Q: How does a binder cover exposed hydrophobic side chains when charged residues crowd around them? That is the problem at this site on a protein adenylyltransferase from Pseudomonadota.

The target sequence is: MIDKYGVSHDPDCYPNTSVLINRLSITDEDTLALAERDFTKVRAEHFEPEFEQFNLQYLCKIHFTLFQDLYRWAGKIRSVDITKGQTRFCHVHNIERETERLFIQLNNDNLLRNLPFDAFIKRISHYYCELNVIHPFREGNGRVQRIFFEILAINAGYEICWEGINLKEWVDANQAGYFGDLHPLEKLFERITVYIDVQQGYKEHWTDSPR

The starting minibinder is: MRMTFREFAEATGDPEVLEEFLEEKGLDPDDELTLLSQTTDENGDRVFFFFSNGEAYVLRVPR

Folding the sequences together gives this model.
């Protein structure tokens, strides 16, 4: 059986299944998905964002935080090649180098700070797409990437509101970006990104704390 | 939802399954847990997701 990343006879899965081996001994795909949702939500709610560490180590820290209850490989880049439909992701031998190069570029871009809205949208779409093409983890890339870029955006003075994006629309935009057309992704980010009012404090926006 | 394992026993519908689980995991019946959710798996078993003492647990109650 082939999982959503096209891996057959995956040593990371229980035999003859597409269910990832996990620390909770769950062998039912739907049950694992629910456990993953519930445990990662709790870990995300207690995650304290850091605003001066936009690098591979921080990306891995976010992944570990979210997935530590489920997978022994939480916080570690993948060791198998993966694909999704017609999308082939970065070869395992290149993940660390390409991800580090991308984040060096991001830091040289001043972490996208002091950009007017239109420039910010174009640049965050570029970096989001590039990281998505790399796809550093066996699973959880989407959530880790969304958290990483939420924190990056807040640090740059913007808030990303993922609520209201249709799943198909999001998938189609990212696929277009993979093939070289960033306009769909830029339009999505333009729609969901707003300027942060400095008086409210960006830590409050991040936590979604009750008021 | 926070509760003790003694209180949780009523929610499981099978206190003996919970007692065996606690013994296996080395958990104290008077310790607290934070119940996250419950579901029914493909076999019809009730499955509970919770934290206790900073650790994640899954309890399966056969049905």
């Amino acid at each position: 059986m082939i999982d959503k990343y096209g891996v057959s006879h995956d040593p990371d899965c229980y035999p003859n299944t597409s269910v990832l081996i996990n620390r909770l001994s769950i062998t039912d795909e739907d049950t694992l998905a629910l456990a993953e949702r519930d445990f990662t939500k709790v870990r995300a709610e207690h995650f304290e964002p850091e605003f001066e560490q936009f690098n591979l180590q921080y990306l891995c820290k976010i992944h570990f935080t979210l997935f530590q209850d489920l997978y022994r490989w939480a916080g570690k880049i993948r060791s198998v090649d993966i694909t999704k439909g017609q999308t082939r992701f970065c070869h395992v031998h290149n993940i660390e180098r390409e991800t580090e190069r991308l984040f060096i570029q991001l830091n040289n871009d001043n972490l996208l700070r002091n950009l007017p809205f239109d420039a910010f949208i174009k640049r965050i779409s570029h970096y989001y797409c590039e990281l998505n093409v790399i796809h550093p983890f066996r699973e959880g890339n989407g959530r880790v990437q969304r958290i990483f870029f939420e924190i990056l955006a807040i640090n740059a003075g913007y808030e990303i509101c993922w609520e209201g994006i249709n799943l198909k629309e999001w998938v189609d935009a990212n696929q277009a970006g993979y093939f070289g057309d960033l306009h769909p992704l830029e339009k999505l980010f333009e729609r969901i990104t707003v300027y942060i009012d400095v008086q409210q404090g960006y830590k409050e926006h991040w936590t979604d704390s009750p008021r | 939802m926070r509760m003790t394992f003694r209180e949780f026993a009523e929610a499981t519908g099978d206190p003996e399954v919970l007692e065996e689980f606690l013994e296996e995991k080395g958990l104290d019946p008077d310790d607290e847990l934070t119940l996250l959710s419950q579901t029914t798996d493909e076999n019809g078993d009730r499955v509970f997701f919770f934290f206790s003492n900073g650790e994640a647990y899954v309890l399966r109650v056969p049905r």

A: The site is mostly helical. Target L34, A35, F39 and V42 offer nonpolar surface, as do L24 and I26 in a loop, amid acidic D28, D38 and D69 and basic R37 and R43. All structures and binding outcomes here are computed predictions, not measurements.

The binder meets the site mainly with its strands. Its L36, F49, F51 and A56 gather around target F39, its S37 hydrogen-bonds to target D38, and its T39 and V58 rest on target L34 and L24, respectively. Each trial makes replacements in the template, meaning the best binder so far.

Q: What comes of G to W at position 54 with Y to L at position 57?

A: The pair is predicted to be tolerated, without gain, so the template stays. In a binder loop, W54 reaches target H46 and forms a backbone hydrogen bond with target R43, which glycine only grazes. Binder F51 loses target D69, perhaps offsetting this. Position 57 hardly meets the target either way.

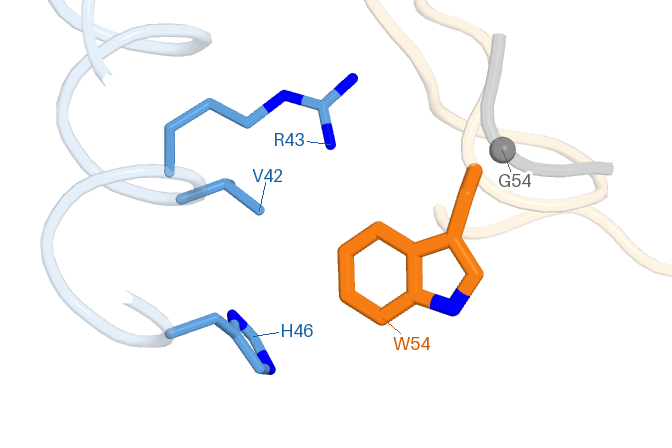
G to W at position 54 near target V42, R43 and H46, with the old side chain gray, the new one orange and target residues blue. The close-ups each come from a single predicted structure, whose polar contacts are dashed; only those that persist from model to model count as bonds in the text.

Q: And E to K at position 42 with G to D at position 54?

A: This design is predicted to bind better and becomes the template. Binder E42 puts a negative charge beside target D28, whereas K42 forms a salt bridge with it. Binder D54 gains a salt bridge and a backbone hydrogen bond with target R43. Both replacements complement the local charge, so either or both may be responsible.

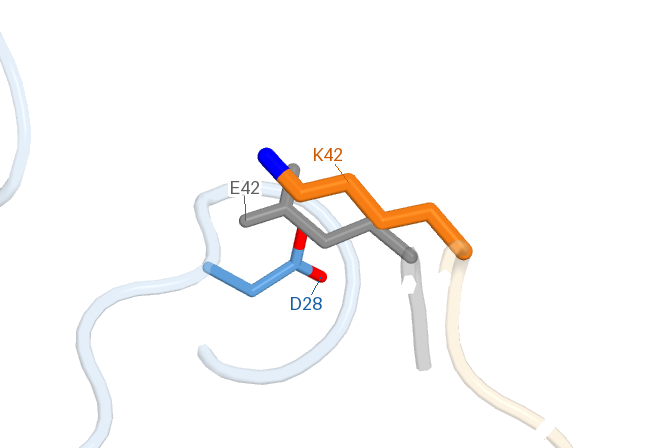
E to K at position 42 beside target D28.

Q: What about D to E at position 41 with R to K at position 60?

A: The result is superior by the score, and both are carried forward. Binder D41 only brushes target T31, but the longer E41 hydrogen-bonds to it. That bond may outweigh bringing an acid against target D28 and losing the salt bridge from binder K42. Position 60 has no lasting target contact before or after.

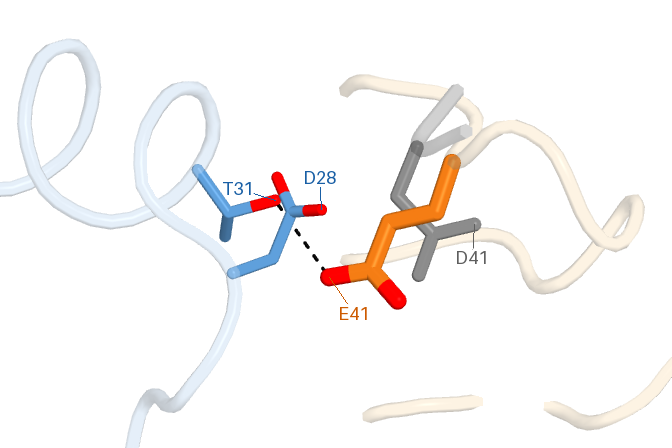
D to E at position 41 with target D28 and T31.

Q: How does F to L at position 50 fare with F to M at position 51?

A: They are predicted to be harmless, but the template is unchanged. Binder F51 lies against target F39, V42, R43 and D69, while M51 keeps only F39, suggesting that the ring's wider coverage is dispensable. Either residue at position 50 merely skims target F39.

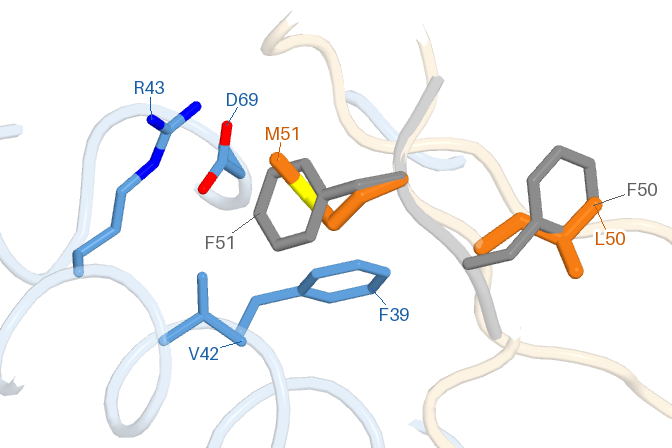
F to M at position 51 and F to L at position 50, with target F39, V42, R43 and D69.

Q: What happens with F to V at position 49 and F to I at position 50?

A: Binding is predicted to be worse, and neither is kept. Binder V49 retains target L34, A35 and F39 and trades T31 for D38, while binder F51 loses target D69. Valine may fill the space too sparsely, or I50, still scarcely at the interface, may disturb the binder's own packing.

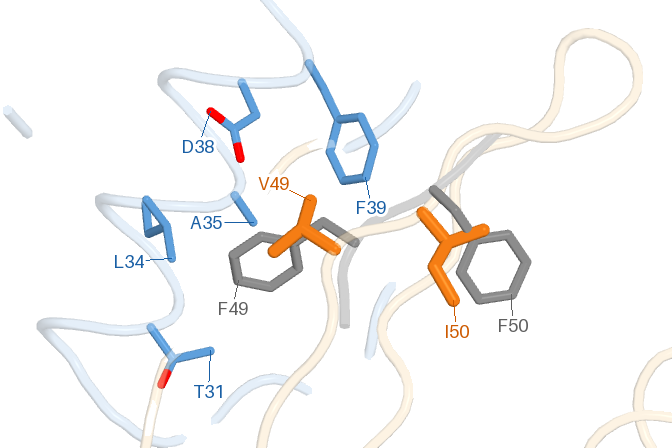
F to V at position 49 and F to I at position 50, with target T31, L34, A35, D38 and F39.

Q: And E to H at position 41 with D to E at position 54?

A: This pair is predicted to destabilize the complex and is dropped. Binder H41 hydrogen-bonds to target D28 instead of T31. Binder E54 keeps its charge yet loses both links to target R43, so side-chain length seems to matter. New salt bridges form elsewhere, but contacts with target L24 and L34 are lost.

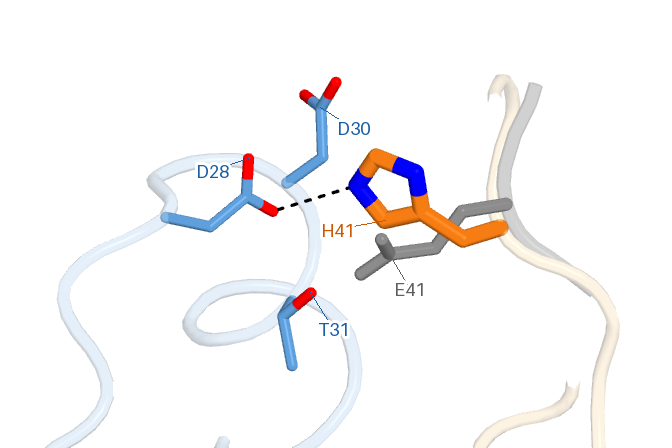
E to H at position 41 near target D28, D30 and T31, with the old binder overlaid on the new pose.

Q: What of F to I at position 49 with F to M at position 51?

A: Together they are predicted to be advantageous, and both enter the template. Binder I49 covers target L34, A35, D38 and F39, giving up T31. Binder M51 again holds only target F39, and binder S37 gains target L34. The earlier neutral trial with M51 points toward I49, without isolating it. Valine reaches the same partners, so isoleucine's extra carbon may give a snugger fit, though the accompanying replacements differ.

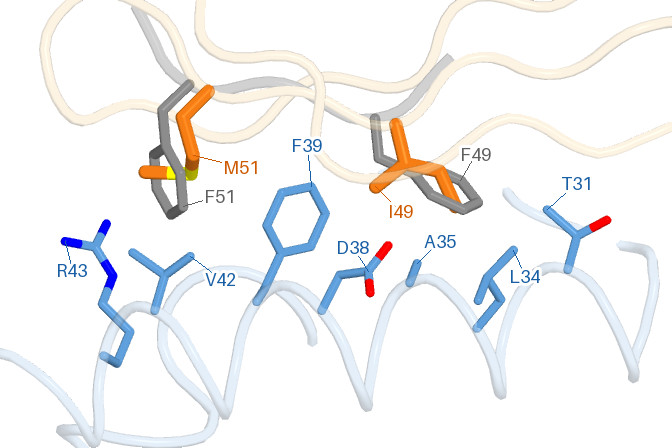
F to I at position 49 and F to M at position 51, with target T31, L34, A35, D38, F39, V42 and R43.

Q: What follows from E to Q at position 7 and V to A at position 58?

A: The design is level by the score, so the template stands. Binder A58 still reaches target L24 and I26, which suggests that a small side chain suffices there, although binder I49 loses target D38. Position 7, in a binder helix, has no consistent target partner.

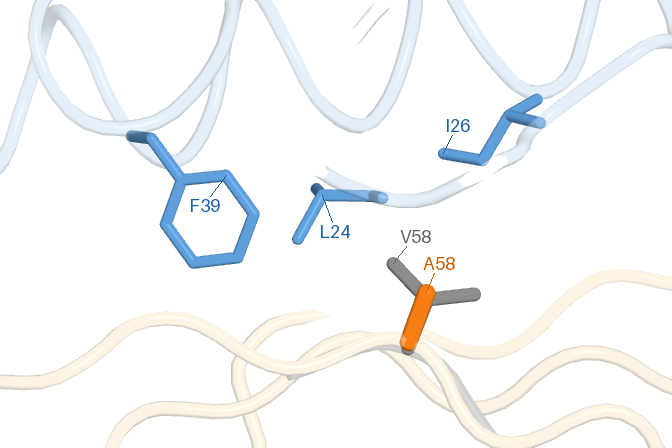
V to A at position 58 with target L24, I26 and F39.

Q: How about I to L at position 49 with A to L at position 56?

A: These are predicted to be harmful and are not adopted. Binder L49 loses target D38, while binder L56 adds target V42 to alanine's F39 and D69. Meanwhile binder M51 leaves target F39, and binder D54 loses its salt bridge. The larger residue at 56 may be displacing its neighbors.

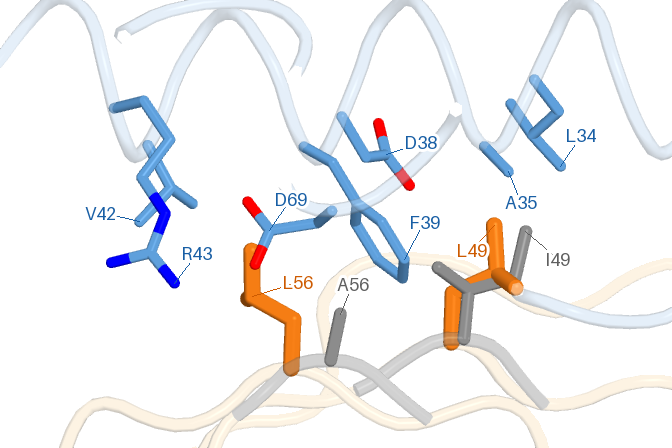
I to L at position 49 and A to L at position 56, with target L34, A35, D38, F39, V42, R43 and D69.

Q: And F to V at position 50 with M to H at position 51?

A: The design is predicted to bind far worse, and the template stays. The contacts do not explain it: H51 meets target F39 as methionine does, and position 50 remains marginal. A polar imidazole may suit that hydrophobic surface poorly, or valine may weaken the binder's fold.

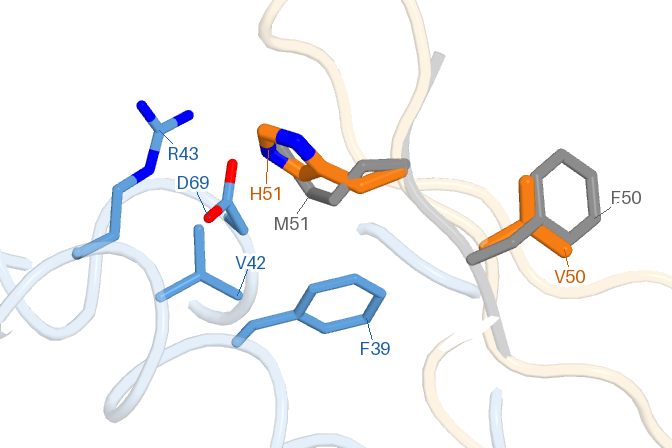
M to H at position 51 and F to V at position 50, with target F39, V42, R43 and D69.

Q: What does E to K at position 41 do alongside A to L at position 56?

A: The combination is predicted to be severely damaging and is discarded. Binder K41 looks well matched, turning a like-charge encounter with target D28 into a salt bridge while still bonding to T31. But binder L56 spreads onto target V42 and R43, and binder L36 loses target D38 and F39. Crowding at 56 is again a plausible cause, though K41 cannot be cleared.

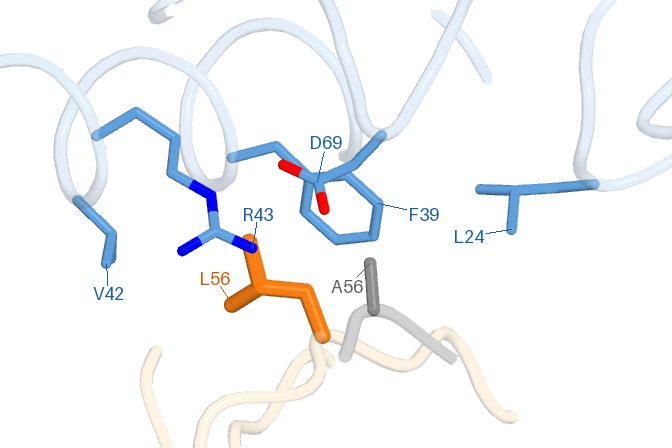
A to L at position 56 with target L24, F39, V42, R43 and D69.

Q: What about E to F at position 41 with V to M at position 58?

A: This is far inferior by the score, so neither stays. The ring of binder F41 cannot supply the hydrogen bond to target T31 and makes only glancing contact. Binder M58 keeps target I26 but exchanges L24 for T31. Binder D54 also loses its backbone bond with target R43, so the disturbance extends beyond the replaced residues.

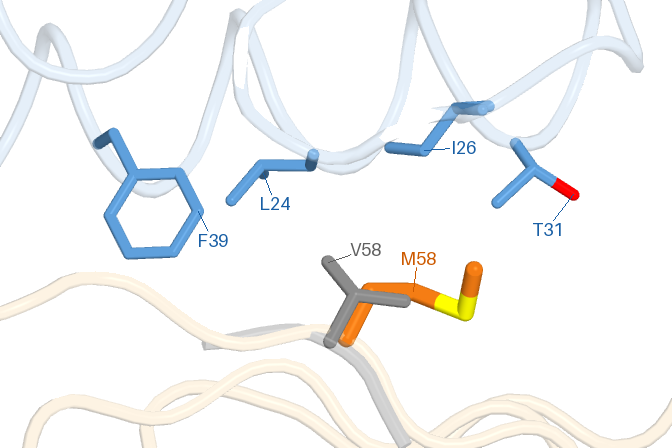
V to M at position 58 with target L24, I26, T31 and F39.

Q: How do E to K at position 55 and A to G at position 56 turn out?

A: Predicted binding is about the same, and the template is retained. Binder G56 gives up alanine's packing against target F39 and D69 but forms a backbone hydrogen bond with D69. Binder M51 gains target V42 and binder V58 gains target F39, perhaps compensating. Binder K55 comes near the like charge of target R23, where E55 has no regular partner.

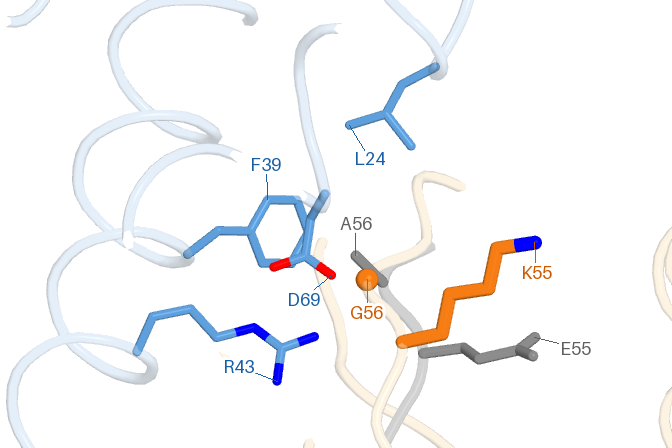
A to G at position 56 and E to K at position 55, with target L24, F39, R43 and D69.

Q: And L to N at position 36 with F to I at position 50?

A: They are predicted to destabilize the complex greatly and are left behind. Binder L36 spans target D38, F39 and V42, whereas polar N36 keeps only D38. Lost hydrophobic cover is a likely reason. However, I50, although it hardly meets the target, also appears in an earlier unfavorable pair and may share the blame.

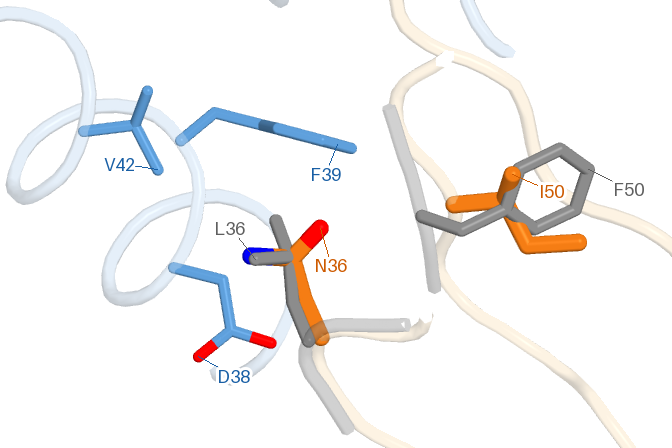
L to N at position 36 and F to I at position 50, with target D38, F39 and V42.

Q: What results from M to W at position 51 with D to W at position 54?

A: The variant is inferior by the score and is set aside. Binder W51 extends beyond target F39 to V42 and R43. Binder W54 leans on target H46 but forfeits the salt bridge and backbone bond with R43. Added aromatic contact apparently fails to repay those polar links.

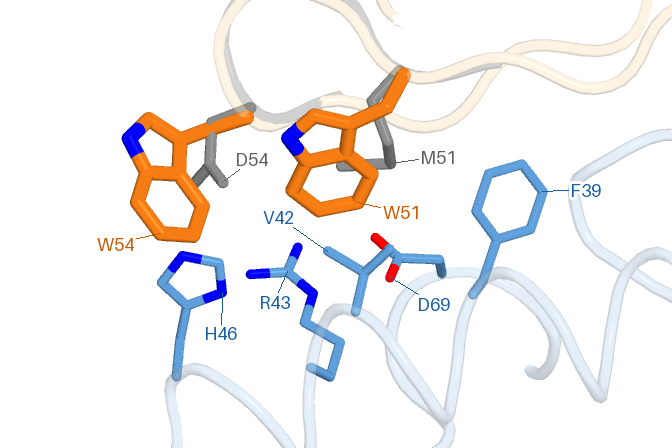
M to W at position 51 and D to W at position 54, with target F39, V42, R43, H46 and D69.

Q: What of A to I at position 56 with V to A at position 58?

A: This pair is predicted to be very harmful, and the template holds. The binder shifts on the site: its I56 gains target D38 and V42 but leaves D69, its A58 trades target I26 for F39, and its L36 loses target F39 and V42. Since A58 is tolerated in another pairing, bulk at 56 is the likelier cause.

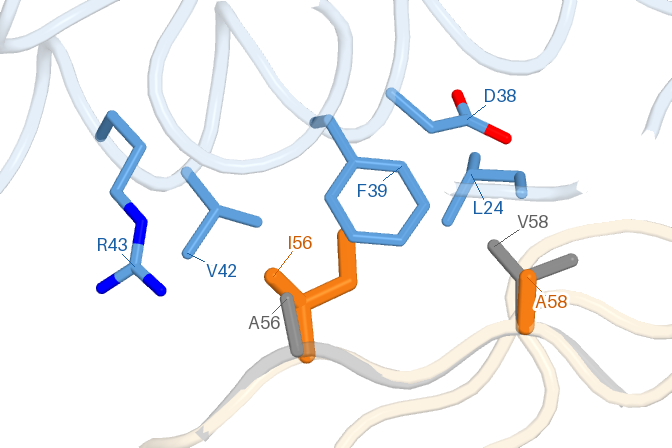
A to I at position 56 and V to A at position 58 near target L24, D38, F39, V42 and R43, with the old binder overlaid on the new pose.

Q: And E to D at position 41 with I to F at position 49?

A: The design is predicted to bind worse, so both are rejected. The shorter binder D41 loses the hydrogen bond to target T31. Binder F49 regains target T31 at the expense of D38, and binder S37 leaves target L34. Restoring these starting residues together supports the earlier readings without separating their effects.

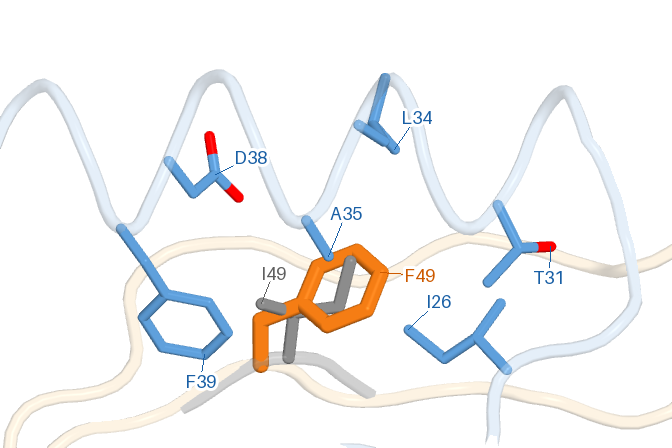
I to F at position 49 with target I26, T31, L34, A35, D38 and F39.

Q: Which design is best overall?

A: It is the template carrying E41, K42, I49, M51, D54 and K60. It is predicted to bind far better than the starting design, and its interface is modelled with confidence.

Its sequence is: MRMTFREFAEATGDPEVLEEFLEEKGLDPDDELTLLSQTTEKNGDRVFIFMSNDEAYVLKVPR

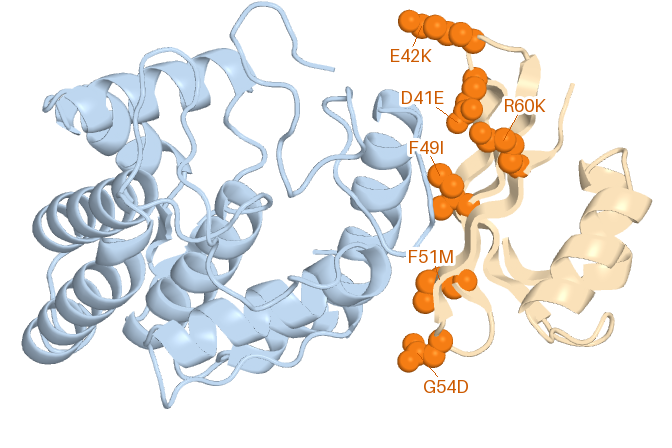
The whole final complex, with the target pale blue, the binder pale orange and side chains that differ from the start as orange spheres.

Q: What does this target want from a binder?

A: The predictions favor a hydrophobic center of moderate bulk around target F39: leucine at binder position 36, isoleucine at 49, methionine or possibly phenylalanine at 51, and alanine or glycine at 56. Valine or alanine at 58 covers target L24 and I26, and binder T39 rests on target L34. Around the edge, they favor polar groups of suitable reach, with binder S37 bonding to target R37 and D38, binder E41 to target T31, and binder D54 to target R43.

Because replacements come in pairs, the cautions are inferences. The predictions argue most consistently against leucine or isoleucine at 56, and also against asparagine at 36, histidine at 51, valine or isoleucine at 50, and giving up the polar links at 41 and 54.